Changing a nanobody against a Myroides TlpA family protein

The target was a TlpA family protein disulfide reductase from Myroides: MGDKLPEFKGFTPEDKELTLSSFLEGKKLVLVDVWASWCGPCRQENPNVVKTYEDYHKLGFDIIGYSLDKDKVAWVKAIAADKLTWAQVSNLQFWKDPIVADYGIQGIPANYLIDGNGVIVAMDLRGNELGEKIKELLVK

The starting binder was a nanobody of 115 residues: QVQLVESGGGLVQAGGSLRLSCAASGFTDDDYYAAWYRQAPGKEREWVAAINGPARSTKYADSVKGRFTISRDNAKNTVYLQMNSLKPEDTAVYYCYVYPDGEYWGQGTQVTVSA

The two are predicted to dock like this:
């Protein structure tokens, strides 16, 4: 908390390379959402993340999803089913994905709310806490 | 190839306890994701508890938090759900789910909680 989130690199479903630093250009507040199609609690939270995106995107909130999937078809199907319309990347490496070691991830869901400089302002927000924190930071 | 055999379900009075077991075979990874789901009559299958990969961190649905505990015994390759303080609304078919390198489901075990 208060530290800069480490860099990552991943590939979109269209096989385009995307880095955290490049995604952050011009952004005010970003949620890095580490999830997977096979993760029950991740899928259960996704509708709330969608609502939060709809409520705050125009106010400067954005999301980048980082998936620990192994299977691209399952990953893309879950994106469509759960309506995760924001930027999505994966290296399709499951628990061997570099982000796991680099961020010290012990289980998913995991998320990091960061400012435009990549500084962590909150971690592991879910349910009502997610929207409440974003409202606090962007709206008065 | 992957097989999941659930056991431990049954009829129990409200306030009682059950321990569900899911004996897994057909894979050797010990970092797999495991979870329990349940489906009550006329309802959609819902996630109940999960135990994540290498660190074995656990997650619970709000409706069972504090009452249910998921665990693994790697020597037996078995996933458990300890269900305490059972309520009639916990009545459902409980399904074991594992993700070693693909998705696998058990056949389900009935849990019935009488008032």

Residues are numbered sequentially along each chain, not by an antibody scheme. The site included the target's aromatic loop residues Trp38, Phe94 and Trp95, the helical Gly40, Pro41 and Gln44, a charged loop around Lys70, and the stretch from Gln106 to Ile108. All three of the nanobody's binding loops, CDR1 to CDR3, took part. In its framework, Trp47 rested on the helical residues, while Asp62 formed a salt bridge with target Arg126.

Every structure and every effect on binding described here was a computed estimate, presumably reasonable but never measured. Each mutant was made from the best design so far, called the reference, and compared with it.

The first mutant was p.Pro54Phe + p.Tyr99Gln. Pro54 in CDR2 had rested against target Trp95, and Tyr99 in CDR3 against target Trp38 and Phe94. Predicted binding strength seemed far lower than for the starting design. The mutant could not be placed reliably on the target, so there were no contacts to show which change was responsible.

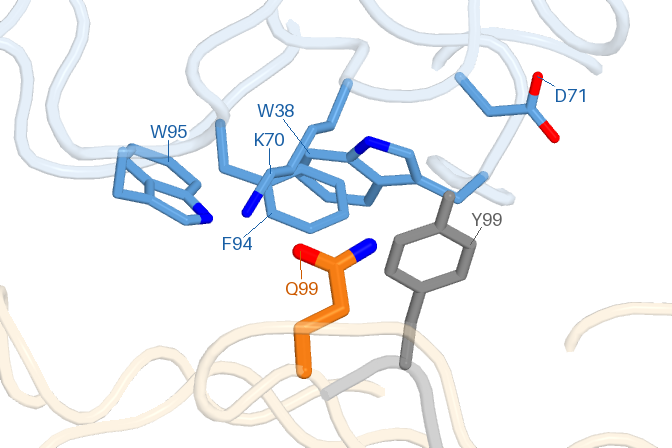
The p.Tyr99Gln change near target Trp38, Phe94 and Trp95, with the old side chain gray, the new one orange and target residues blue. Dashes in these pictures mark polar contacts in a single prediction; only those that persist from model to model count as bonds in the text.

The change p.Pro100Gln replaced a CDR3 proline whose backbone had hydrogen-bonded to target Lys70. The prediction was that it enhanced binding, and this mutant became the reference. Gln100 only grazed target Lys70 and Phe94, so the contacts did not explain the gain. Proline restricts the backbone, and removing it may have let the loop settle more comfortably.

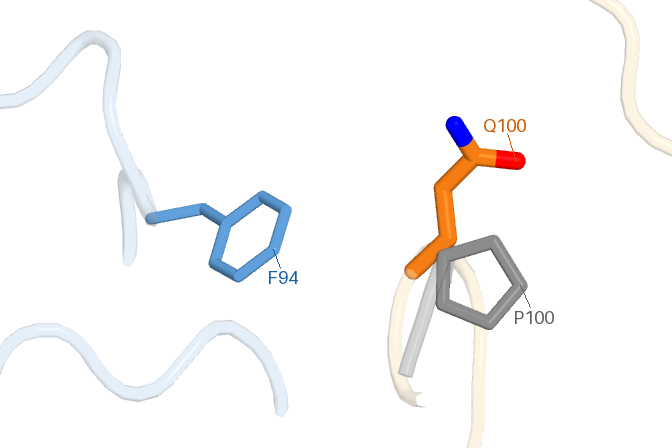
The p.Pro100Gln change beside target Phe94.

Next, p.Tyr99Val put a short, branched side chain in place of the ring lying against target Trp38 and Phe94. It was predicted to weaken binding greatly, and no dependable bound arrangement emerged. Because the change came alone, the loss could be assigned to position 99. Hydrophobic character was apparently not enough without tyrosine's reach and shape.

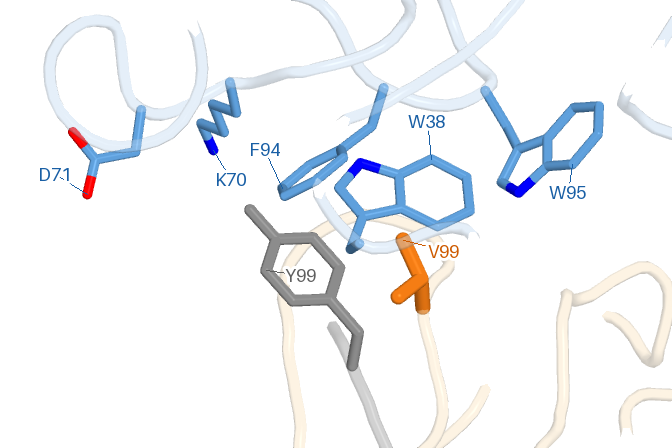
The p.Tyr99Val change among target Trp38, Phe94 and Trp95.

The mutant p.Asn52Gln + p.Ala55Leu lengthened two CDR2 side chains. Asn52 had contacted target Trp95 and hydrogen-bonded to the backbone of target Ile108, while Ala55 had touched target Gln106. The expected effect on affinity was strongly beneficial, and both changes were carried forward. Gln52 kept the old interactions and added packing against target Gly107 and Ile108, and Leu55 stayed on Gln106. Binder Ser57 also reached target Gln106, and binder Lys59 met target Ile108 and Pro109. The longer side chains probably fitted this stretch more closely, though neither could be credited alone.

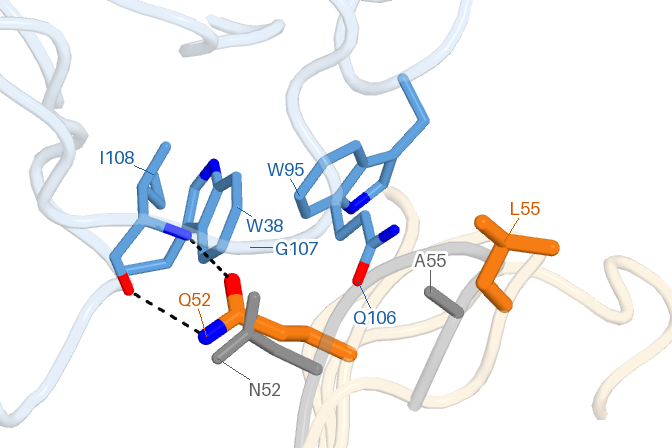
The p.Asn52Gln + p.Ala55Leu changes beside target Trp95, Gln106, Gly107 and Ile108.

In p.Gly53Lys + p.Tyr99Gly, a CDR2 glycine at the edge of target Trp95 gained a long, charged side chain, and the ring contacting target Trp38 and Phe94 was removed. With these changes, the modelled complex was far weaker and had no trustworthy geometry. Losing the tyrosine could have been sufficient, judging from the valine mutant, so the lysine's effect remained unknown.

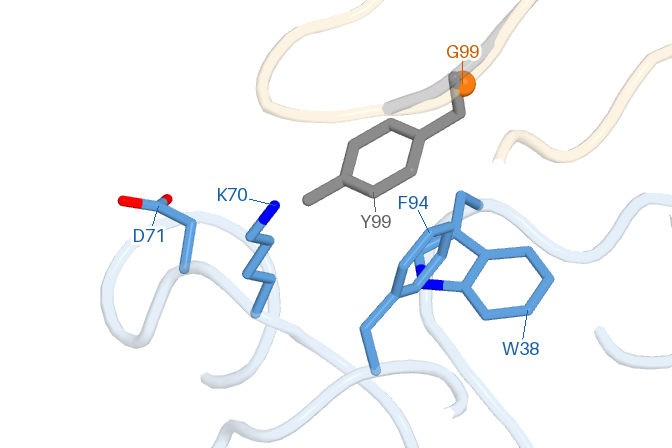
The p.Tyr99Gly change, laid onto the earlier design's pose, near target Trp38 and Phe94.

The pair p.Tyr33Phe + p.Tyr99Ser altered two tyrosines that touched target Trp38. Tyr33 in CDR1 had also contacted target Cys39 and hydrogen-bonded to the backbone of target Gly40. The predicted grip on the target loosened greatly. Phe33 lay against target Trp38, Cys39 and Pro41 but had no hydroxyl for the hydrogen bond. Ser99 still reached Trp38 but lost target Phe94, and either loss could have contributed.

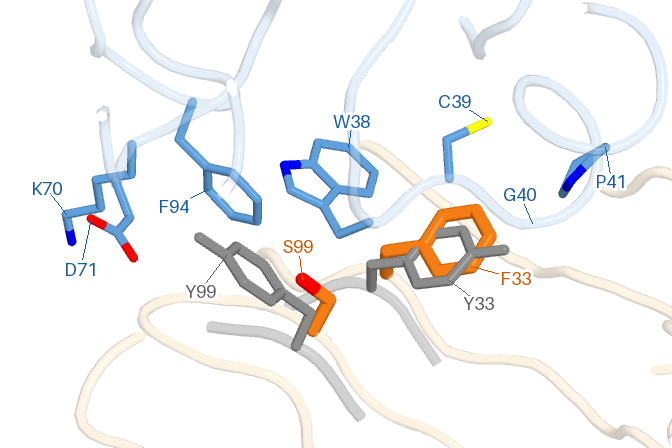
The p.Tyr33Phe + p.Tyr99Ser changes around target Trp38, Cys39, Gly40 and Phe94.

With p.Gly53Ile + p.Tyr99Asp, a branched side chain went in beside target Trp95, and an acid replaced the ring against target Trp38 and Phe94. Computed binding strength seemed far lower than for the reference, and the nanobody's placement was uncertain. A small carboxylate would plausibly suit those aromatic rings poorly, especially with target Asp71 nearby.

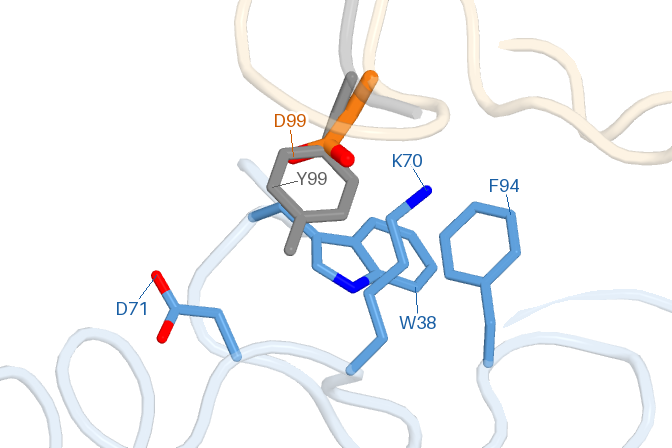
The p.Tyr99Asp change near target Trp38, Lys70, Asp71 and Phe94.

The mutant p.Gln52Asn + p.Gln100Glu shortened the residue spanning target Trp95, Gly107 and Ile108, and charged the one brushing target Lys70 and Phe94. The prediction was sharply reduced binding. Asn52 kept Trp95 and the backbone hydrogen bond but no longer packed against Gly107 or Ile108, and binder Ser57 and Lys59 lost contacts too. Glu100 remained peripheral, with no salt bridge to Lys70. This suggested that the hydrogen bond alone did not seat CDR2 fully, although the new charge may also have cost something.

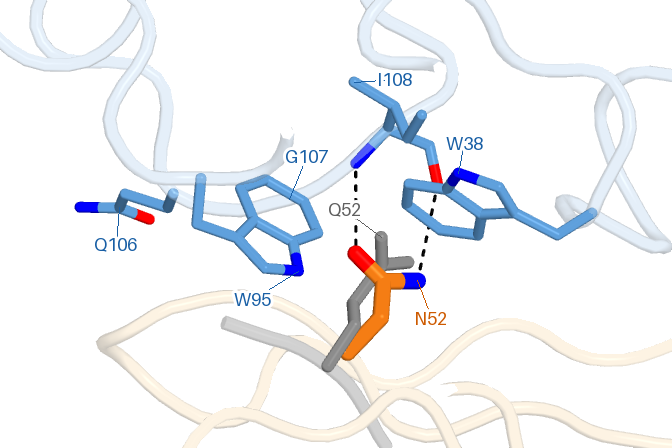
The p.Gln52Asn change beside target Trp95, Gly107 and Ile108.

In p.Gln52Asn + p.Gln100Pro, the same two glutamines, one against target Trp95 and Ile108 and the other near target Lys70, reverted to their starting residues. This was predicted to weaken binding greatly, leaving no reliable complex to inspect. Only Leu55 still distinguished this mutant from the start, so the leucine apparently could not sustain the earlier gains by itself.

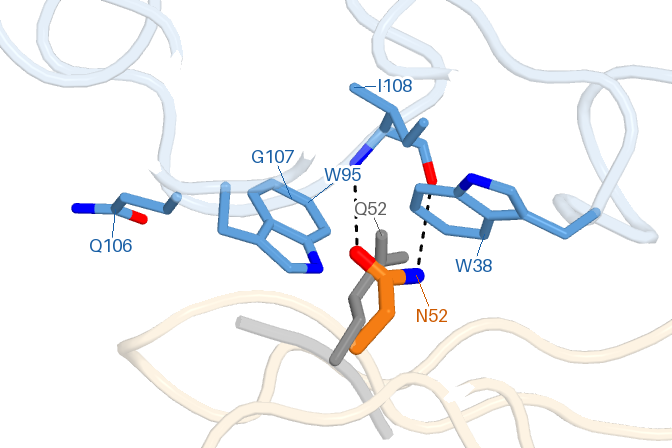
The p.Gln52Asn change with target Trp38, Trp95 and Gln106 to Ile108.

The single change p.Pro54Tyr placed a large aromatic residue where proline had rested on target Trp95. Its expected effect on affinity was strongly detrimental. Tyr54 found no consistent partner, binder Ser57 lost target Gln106, and binder Lys59 lost target Ile108. Neighbouring aromatic rings do not necessarily stack, and the compact, rigid proline probably helped to shape CDR2.

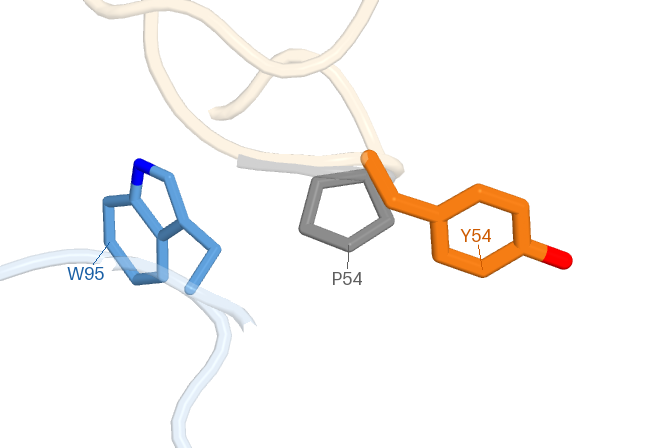
The p.Pro54Tyr change beside target Trp95.

The mutant p.Gly53Ser + p.Tyr99Asn put small polar residues at the fringe of target Trp95 and at the contact with target Trp38 and Phe94. When they were introduced, the modelled complex was much weaker. Ser53 skimmed Trp95 as glycine had, whereas Asn99 retained only Trp38. Binder Gln52, Ser57 and Lys59 also lost packing, suggesting a disturbance that spread beyond the changed positions.

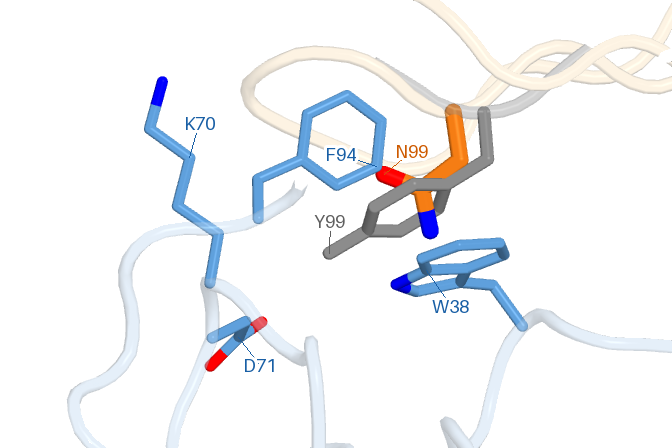
The p.Tyr99Asn change near target Trp38 and Phe94.

The pair p.Tyr33His + p.Gly102Arg changed the CDR1 tyrosine that met target Trp38, Cys39 and Gly40, along with a CDR3 glycine that had no regular target partner. The predicted grip tightened, and this mutant became the reference. His33 hydrogen-bonded to the backbone of target Trp38 and lay against both Trp38 and Phe94, while Arg102 only brushed target Asp71. Binder Tyr97 now reached Trp38, and binder Tyr99 gained a hydrogen bond to target Asp69, although CDR2 gave up some packing. The smaller ring may have let CDR3 sit closer, and arginine may have suited the nearby acids, but their contributions were not separated.

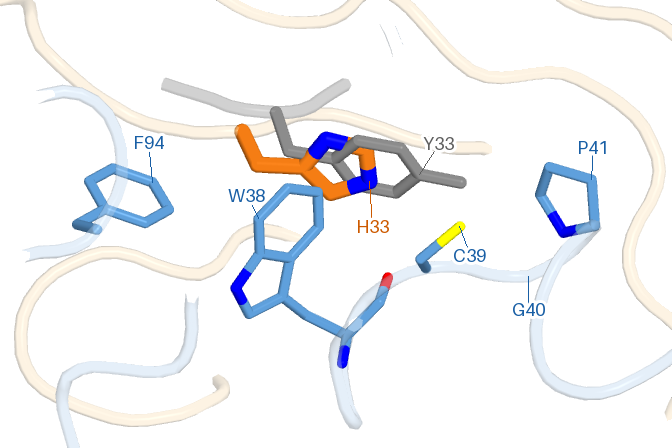
The p.Tyr33His change among target Trp38, Cys39, Gly40 and Phe94.

Next came p.Tyr32Lys + p.Tyr99Leu. Tyr32 in CDR1 had lightly touched target Phe94. Tyr99 had combined its aromatic contacts with hydrogen bonds to target Asp69 and the backbone of target Lys70 and Asp71. Predicted binding strength seemed lower than for the reference. Lys32 stayed marginal, and Leu99 kept contact with target Trp38 and Phe94 but lost the hydrogen bonds. Leucine appeared to do only the nonpolar part of tyrosine's job.

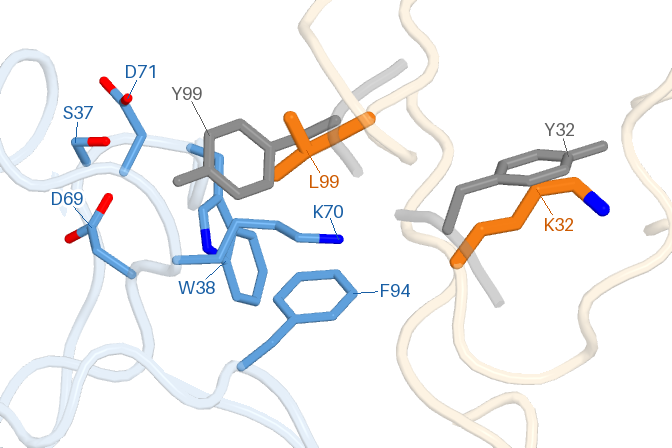
The p.Tyr32Lys + p.Tyr99Leu changes near target Trp38, Asp69 and Phe94.

In p.His33Tyr + p.Ser57Ala, the histidine against target Trp38 and Phe94 reverted, and a CDR2 serine skimming target Gln106 and Gly107 lost its hydroxyl. The prediction was reduced binding. Tyr33 resumed its original contacts in place of histidine's, and binder Tyr99 lost its hydrogen bond to target Asp69. Ala57 sat much as serine had, which pointed to position 33 without proving it responsible.

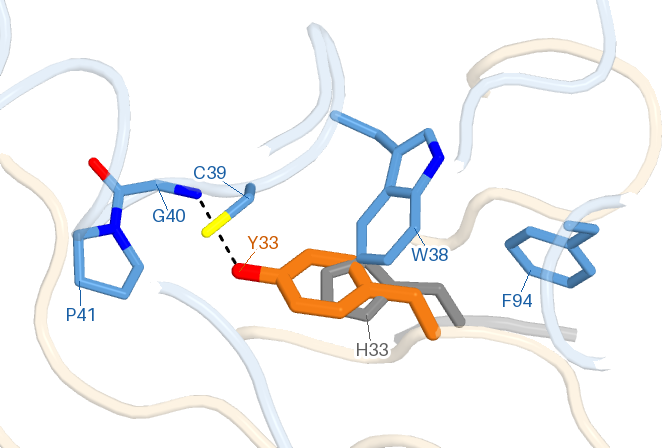
The p.His33Tyr change beside target Trp38, Gly40 and Phe94.

The mutant p.Gln52Trp + p.Tyr99Trp enlarged the residue against target Trp95 and Ile108, and the one linking target Trp38 and Phe94 to the charged loop. It was predicted to weaken binding severely, and no convincing bound position was found. Tryptophan may have been too bulky at either place, or unable to reproduce the hydrogen bonds.

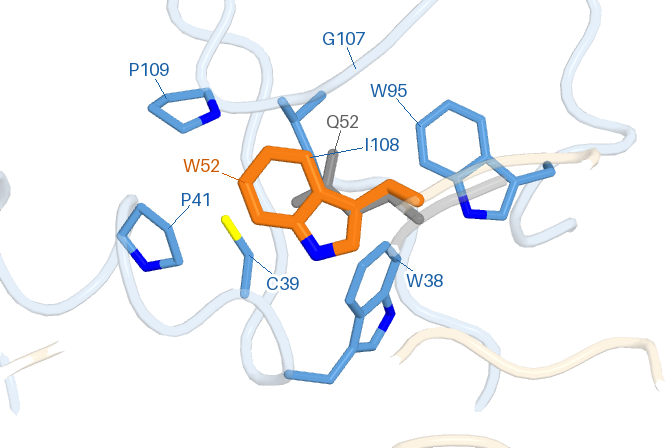
The p.Gln52Trp change among target Trp38, Trp95, Gly107 and Ile108.

With p.Pro54Phe + p.Asp101Tyr, aromatic residues replaced the proline on target Trp95 and a CDR3 aspartate just touching target Asp71. The computed effect on affinity was strongly detrimental. Phe54 still contacted Trp95, and Tyr101 lay against target Lys70, so the contacts did not account for the loss. The result was consistent with proline shaping CDR2, though Tyr101 could have shared the blame.

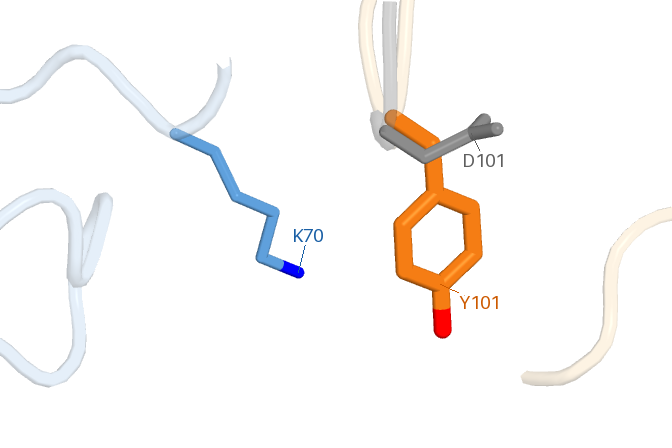
The p.Asp101Tyr change beside target Lys70.

The pair p.Gly53Asp + p.Tyr99Met added an acid near target Trp95 and replaced the hydrogen-bonding ring on target Trp38 and Phe94 with a flexible chain. With both in place, the modelled complex was far weaker. Asp53 made only glancing contact with target Trp95 and Gln106. Met99, like leucine, kept the packing without the hydrogen bonds. That loss probably mattered, and replacing glycine may also have strained CDR2.

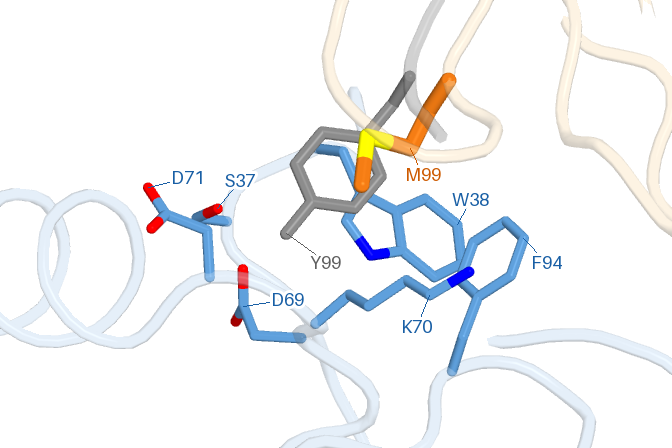
The p.Tyr99Met change near target Trp38, Asp69, Asp71 and Phe94.

The mutant p.His33Tyr + p.Gln52Asn restored the starting residues where histidine had met target Trp38 and Phe94, and glutamine target Trp95 and Ile108. Its predicted grip loosened greatly. Tyr33 hydrogen-bonded to the backbone of target Trp38 and Gly40 but lost Phe94, and Asn52 kept only Trp95. Binder Ser57 gained a hydrogen bond to the backbone of target Gln106, apparently too little to compensate.

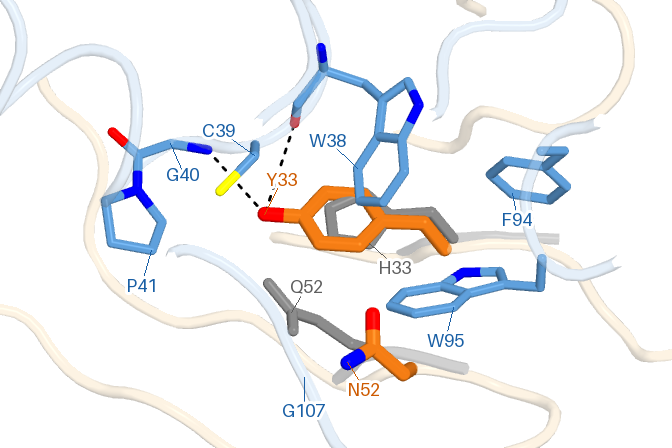
The p.His33Tyr + p.Gln52Asn changes among target Trp38, Gly40, Phe94 and Trp95.

The best design overall carried p.Tyr33His + p.Asn52Gln + p.Ala55Leu + p.Pro100Gln + p.Gly102Arg. It was predicted to bind far better than the start, with a confidently modelled interface.

Its sequence was: QVQLVESGGGLVQAGGSLRLSCAASGFTDDDYHAAWYRQAPGKEREWVAAIQGPLRSTKYADSVKGRFTISRDNAKNTVYLQMNSLKPEDTAVYYCYVYQDREYWGQGTQVTVSA

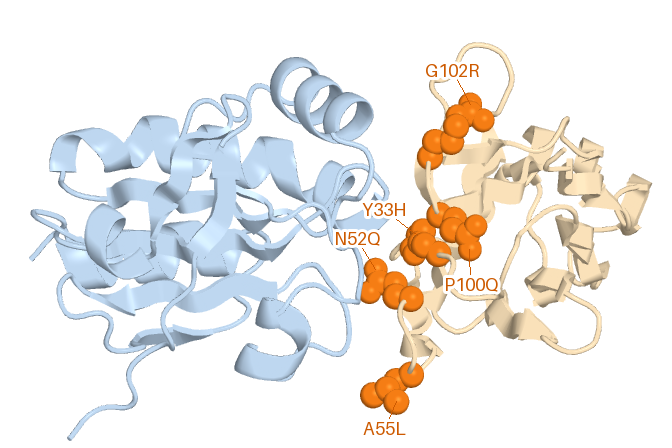
The whole final complex, with the target pale blue, the binder pale orange and the side chains that differ from the start as orange spheres.

The predictions favored a binder that covered the target's aromatic residues while hydrogen-bonding to the neighbouring backbone. Binder Tyr99 did both, with its ring against target Trp38 and Phe94 and its hydrogen bonds to the loop from Asp69 to Asp71. Histidine at binder position 33 shared those aromatic partners, supported by Tyr97. In CDR2, the favored set was glutamine at 52 to span target Trp95 and Ile108, compact proline at 54 against Trp95, and leucine at 55 against target Gln106. Binder Trp47 covered target Gly40 and Pro41, and binder Asp31 paired with target Lys96, though neither was varied. Glutamine was preferred to proline at binder position 100, while the value of Leu55 and Arg102 was never isolated.

The predictions argued against replacing Tyr99, putting large rings at position 54, and, from paired changes only, shortening or greatly enlarging Gln52. Binder Gly53 was only ever changed along with Tyr99, so its own tolerance remained unknown. Overall, they favored side chains with the reach to pack and hydrogen-bond at once over those that offered only bulk or hydrophobic surface.